# A minibinder for a bacterial DinB-like protein

A tryptophan, set in a helix among leucines, a valine and an isoleucine, is the landmark of this site on a bacterial DinB-like domain-containing protein. Arginines lie around this hydrophobic patch. All structures and outcomes here are computational predictions, not measurements, and only experiments could confirm them.

Target: MLELKLRRHRKNREGVQDQLRTLIRRVHELVAGLDRSTFNRRPGEGEWSVAECLDHLNATARLYLPELTEAIESARREGLTGSRRDGRTLVGRLIAWSMEPPARFRMTTFAETEPDRDLEPEEVVDAFESLHEELIVRINESADLDRKRVKLRSVLDRRLKLSLDDWYAFLAAHARRHVWQAAKALERLEGQ

Starting binder, 64 residues: MKETKTVTFKDKEGNEFELKFTRIEEDGDLDLQAELSSSEEFDPDDLEPESAEKLPDAIKKMLH

In silico complex, binder last:
């Protein structure tokens, strides 16, 4: 009991902001020195390139950031402040866990986040950093909100509502999955 | 409409848990709830390998 609780507490200690900062550094390292051809080359039929993995993440962030911003602003107007507690739910934790690498199941990419096929490396990386730094800003701005009570709908399935903290965890897990996928794609290309 | 599914897991220490998923879909809203049979908090990273392989499919089915 205590050991399981301590393990869970320790794992949750790494904030989403630190996870995102690590991913930004990882993306810069991953793309450093890649030419456009390698950046856009798929490692096999039906498998995404480094470019496609990162562009998908950028597209996803572009969809979520306006929704997160509005949810935060609405919560402030409603006075939903005063909590510093973890606002994640069991359902949200399970969803985020299922997204973590290694890929535990295949996911269908929605048309709104389908990546482009021929992309400029510097533009994609700059966008990734800018968008995920903005996400860090939103997370920091919401630190004093009751983030379990602040809810917003999935941009991909408007029926589904999760807490603000659930979405932060989901976006970090989703980003880790596709950065991991990009790294595997490059690894396979380099072994060809 | 309300659907409930129960999935049984084992952790790496051999403890068994039941995870009860409840899916409620009404008037265009989807409410997903999960309950654990134990008072202890559940960590999916502590699951035995067979359980860890099955949990993602259970989650995916709840979303559909």

The binder brings strands, loops and a helix to the site. Every replacement is made in the binder, and each design is compared with the reference, the best design so far.

## The third strand and the loops

Problem. Binder Leu32, in the third strand, packs against target Val91 and Leu160. Binder Asp45, in a loop, forms a salt bridge with target Lys11 and a hydrogen bond with Trp97. What does L32A/D45S do?

Solution. The design ranks worse, and no reliable pose emerges. Alanine may leave a hydrophobic gap, and serine may fall short of Trp97, but the two effects cannot be separated.

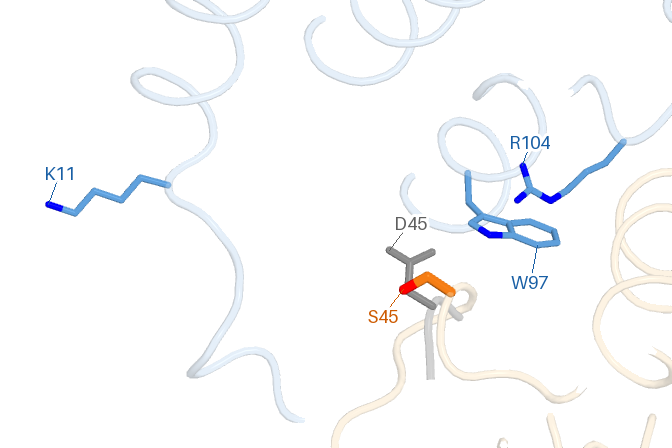
D45S near target Lys11, Trp97 and Arg104, with the old side chain gray, the new one orange and target residues blue. Only one of the repeated predictions is pictured each time, with dashes for its possible hydrogen bonds; the text goes by what most predictions agree on, which may be fewer bonds.

Problem. The binder's loop residue Glu13 has no lasting contact with the target. How does E13W fare?

Solution. Computed binding is essentially unchanged. The tryptophan rests against target Leu4, while binder Phe42 loses its packing on target Leu94. The gain and loss may cancel, and the reference stays.

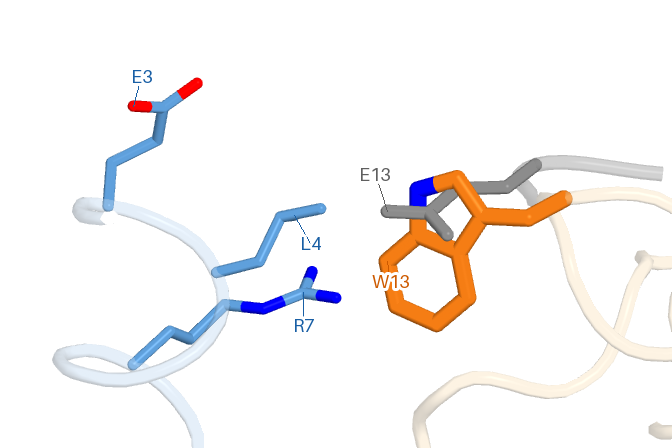
E13W with target Glu3, Leu4 and Arg7.

Problem. Binder Asp43, also in a loop, only grazes target Arg8. What follows from E13P/D43R?

Solution. The pair is predicted to be harmless but brings no gain, so it is not kept. Neither new residue holds a target contact. These positions seem peripheral enough to tolerate a stiffer backbone and a reversed charge.

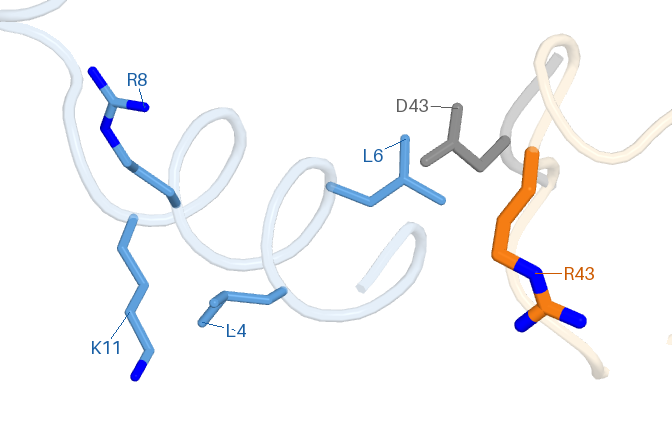
D43R with target Leu4, Leu6, Arg8 and Lys11.

Problem. What happens when E40R reverses a charge in the same loop as Asp43?

Solution. The design ranks level with the reference, which stays. Neither glutamate nor arginine engages the target steadily, which probably explains the tolerance. Binder Leu63 gains packing on target Leu160, without evident benefit.

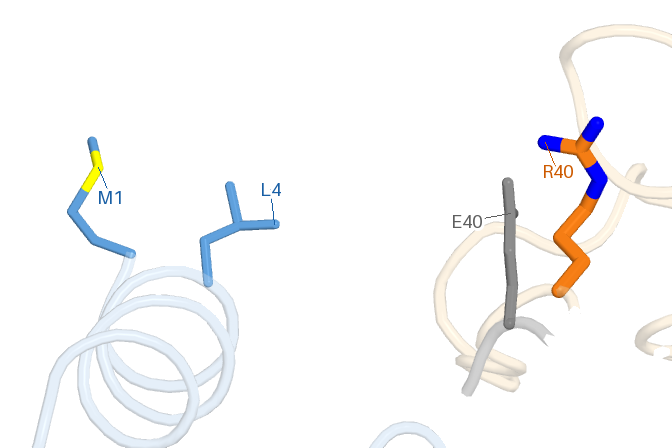
E40R with target Met1 and Leu4.

Problem. Binder Gly28, in the loop before the third strand, brushes target Arg159. How does G28Y/E40F, which adds two aromatic rings, compare?

Solution. The calculation disfavors it and finds no dependable pose. Glycine allows backbone angles that tyrosine resists, so the turn may suffer. Position 40 accepts arginine, but that does not clear phenylalanine.

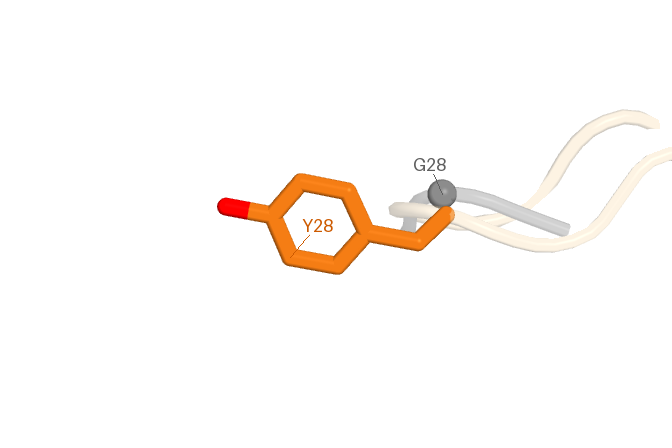
G28Y, with no target residue near enough to draw.

Problem. What is the effect of D45N, which keeps the binder side chain's shape but removes its charge?

Solution. It is predicted to be harmless, and the reference stays. Asparagine keeps the hydrogen bond to target Trp97 and gives up the salt bridge to Lys11. That bridge appears dispensable, so its loss is unlikely to explain L32A/D45S.

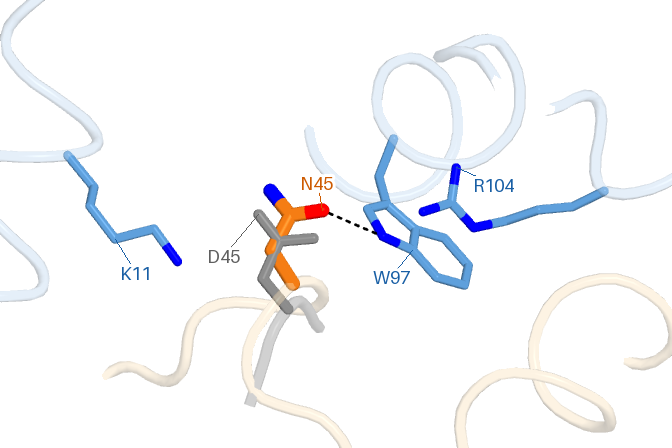
D45N with target Lys11, Trp97 and Arg104.

## The arginine-rich rim

Problem. Binder Leu30, in the third strand, packs on target Arg159, and their backbones are hydrogen bonded. The binder's loop residue Glu41 meets target Arg8 through packing, a salt bridge and a backbone hydrogen bond. What does L30A/E41V do?

Solution. It is predicted to impair binding, and the pose becomes uncertain. Alanine offers little surface to the aliphatic stem of Arg159, and valine cannot pair with the charge of Arg8. Either loss could be responsible.

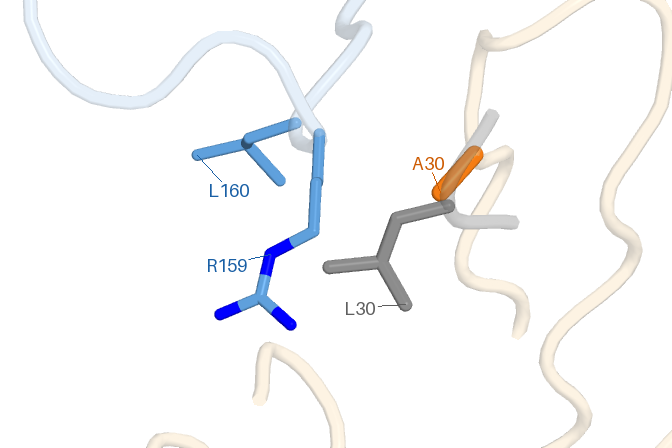
L30A with target Arg159 and Leu160.

Problem. Binder Asp29, in the third strand, forms a salt bridge with target Arg153, while Asp46, in a loop, skims target Leu4. How does D29V/D46E rank?

Solution. It ranks about the same and is set aside. Val29 only brushes Arg153 and Arg159, and Glu46 has no steady partner. This salt bridge also looks optional, perhaps because water competes for exposed charges.

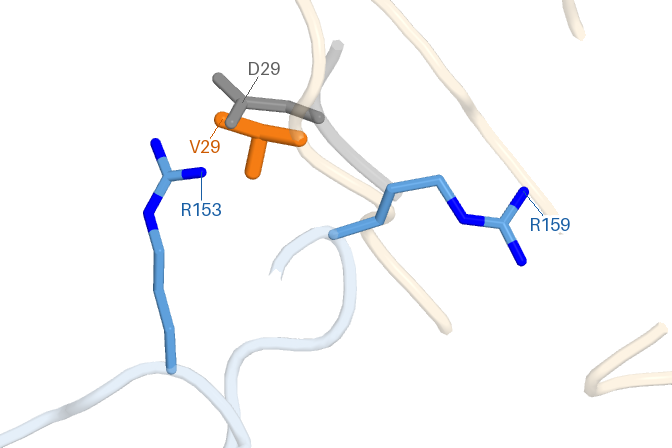
D29V with target Arg153 and Arg159.

Problem. Binder Gln33, in the third strand, lightly touches target Val91, and the C-terminal His64 has no stable contact. What comes of Q33N/H64Q?

Solution. Computed binding goes up, and this design becomes the reference. Asn33 touches Val91 just as lightly, Gln64 grazes target Arg159, and binder Leu63 gains a backbone hydrogen bond to that arginine. A better seated helix end is a plausible cause, though neither replacement is tested alone.

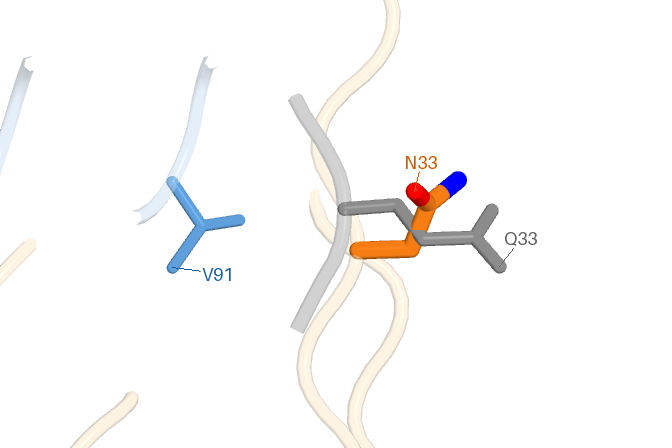
Q33N beside target Val91.

Problem. Leu55, in the binder's helix, packs against target Trp97. What is expected of L30I/L55P?

Solution. The design ranks far worse, with no trustworthy pose. Proline lacks the amide hydrogen that a helix normally uses and may distort the segment facing Trp97. Isoleucine, branched close to the backbone, may also fit Arg159 less well than leucine.

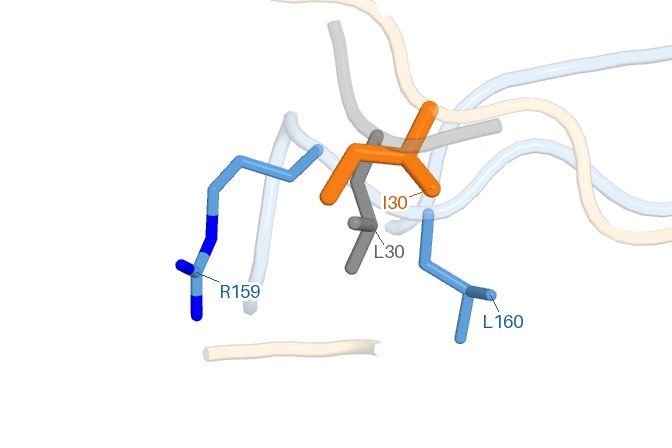
L30I with target Arg159 and Leu160.

Problem. Glu25, in the binder's second strand, forms a salt bridge with target Arg159. What does E25R do?

Solution. It is predicted to be harmful. Arg25 finds no steady partner, and binder Lys60 loses its packing on target Phe105. New packing of binder Ala52 on Trp97 and Leu63 on Leu160 does not compensate. With binder Arg23 already close to Arg159, trading an acid for another positive charge probably adds repulsion.

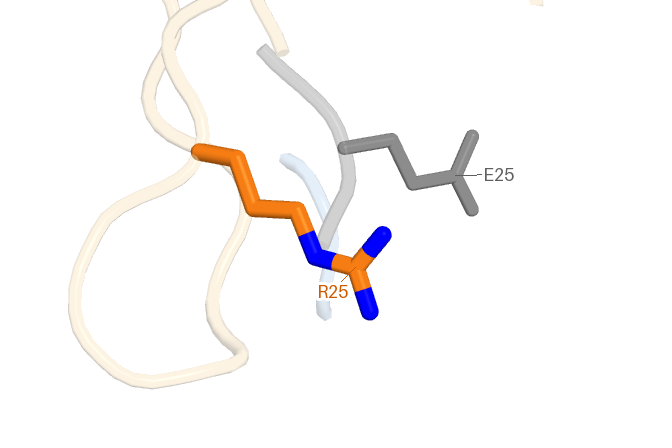
E25R, with the old binder laid onto the new pose and no target residue close enough to show.

Problem. In the current reference, binder Asp46 forms a salt bridge with target Arg8. How does L30W/D46W fare?

Solution. Computed binding goes down. Trp46 trades the salt bridge for packing on Arg8. Trp30 packs on target Arg159 and Leu160, but a backbone hydrogen bond to Arg153 takes the place of the one to Arg159. Binder Glu25 loses its bridge to Arg159, and Arg23 no longer lies near it. The bulky ring at position 30 may rearrange this edge, although Trp46 could share the blame.

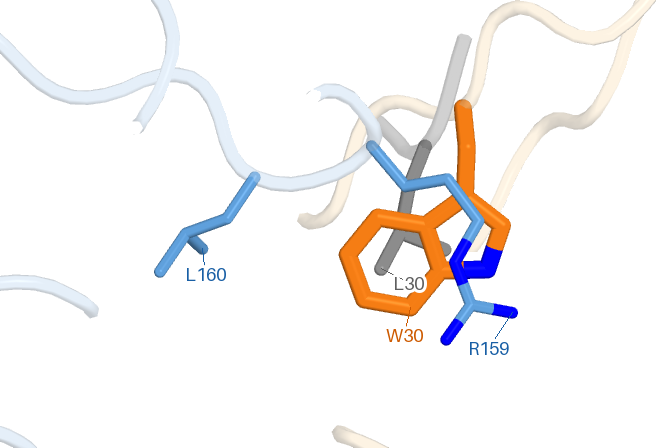
L30W with target Arg159 and Leu160.

## The helix over the hydrophobic patch

Problem. In the binder's helix, Ala52 grazes target Trp97, and Pro56 packs on Trp97, Arg104 and Phe105. What is the result of A52S/P56A?

Solution. The calculation favors the pair, and it is carried forward. Ser52 brushes Trp97 and Arg104, and Ala56 packs on both but leaves Phe105. Binder Ile59 gains packing on target Ile95 and Ser98, and Gln64 gains a backbone hydrogen bond to Arg159, while Phe42 loses its packing on Leu94. Alanine suits a helix and may let this one settle more closely, but serine's share is unknown.

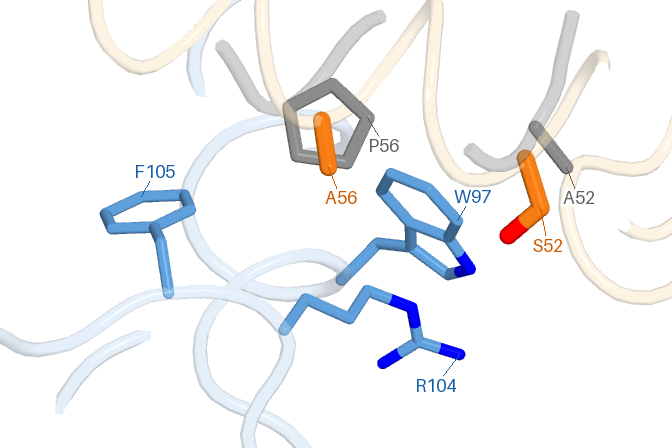
A52S/P56A with target Trp97, Arg104 and Phe105.

Problem. Binder Leu63 now packs on target Ile95 and keeps its backbone hydrogen bond to Arg159. What does A56P/L63A do?

Solution. It is predicted to impair binding severely. Pro56 regains Phe105, but binder Ile59 loses its packing on Trp97 and Ser98. Ala63 retains the hydrogen bond and loses Ile95. Earlier references accommodate Pro56, which suggests that the missing leucine matters, though the proline may add to the cost.

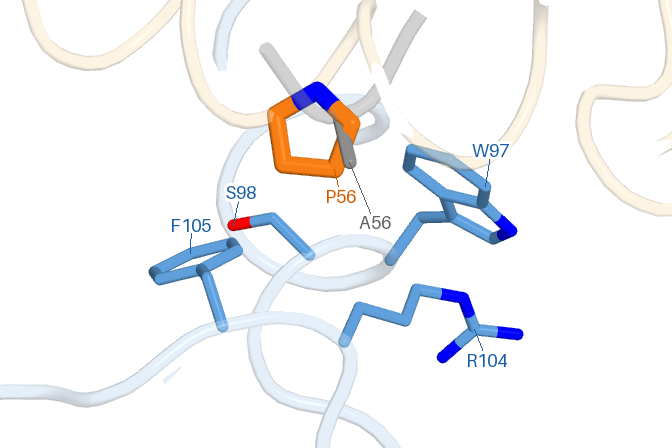
A56P with target Trp97, Ser98, Arg104 and Phe105.

Problem. Ala58, in the binder's helix, makes no regular contact with the target. How does A58I compare?

Solution. It is predicted to be helpful and becomes the reference, although Ile58 makes no such contact either. Elsewhere, binder Ala34 gains packing on target Val91, Pro44 gains packing on Leu94, and Phe42 forms a backbone hydrogen bond with Arg93. Binder Leu32 loses Val91, and Ile59 loses Trp97. The isoleucine may act through the binder's own packing, but the contacts do not settle this.

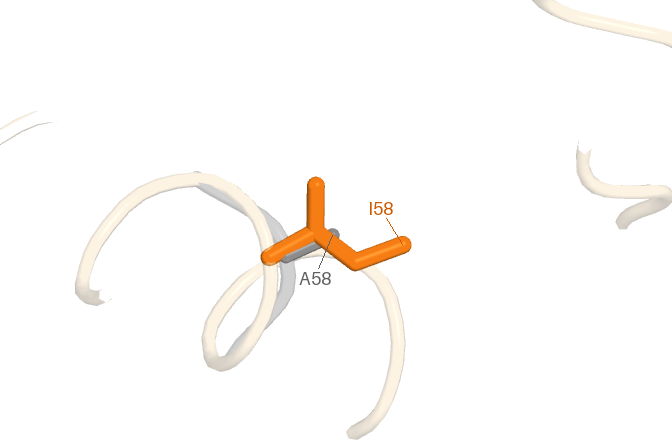
A58I, with no target residue within drawing range.

## The whole interface

The best design carries Q33N/A52S/P56A/A58I/H64Q. It ranks far better than the start, and its interface is predicted with confidence.

Final binder: MKETKTVTFKDKEGNEFELKFTRIEEDGDLDLNAELSSSEEFDPDDLEPESSEKLADIIKKMLQ

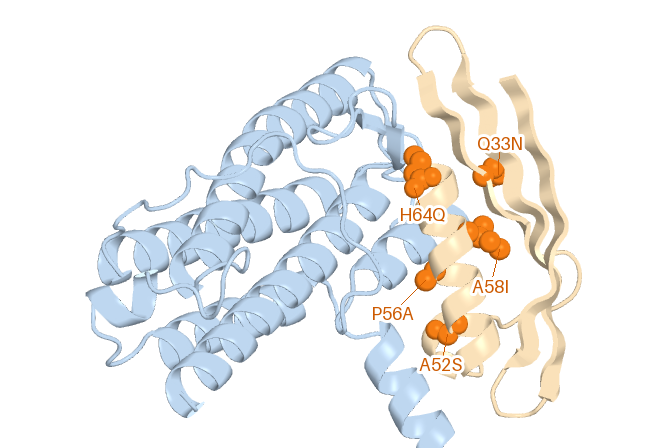
The final complex, with the target pale blue, the binder pale orange and side chains that differ from the start as orange spheres.

The predictions favor hydrophobic cover for the target's helical patch. Binder Pro44, Leu55, Ala56, Ile59 and Leu63 lie over target Leu94, Ile95 and Trp97, while Leu32 meets Leu160 and Ala34 meets Leu90 and Val91. Alanine at binder position 56 and isoleucine at 58 are preferred, and aspartate or asparagine at 45 can hydrogen bond to Trp97.

Target Arg159 is the other anchor. The calculation favors an acid at binder position 25, leucine at 30, and backbone hydrogen bonds from positions 30, 63 and 64. The salt bridges to target Lys11 and Arg153 appear expendable.

Avoid a positive charge at binder position 25. Be wary of proline at 55 or 56, tyrosine at 28, shortening Leu32 or Leu63, and replacing Leu30, although the evidence for each comes from paired replacements.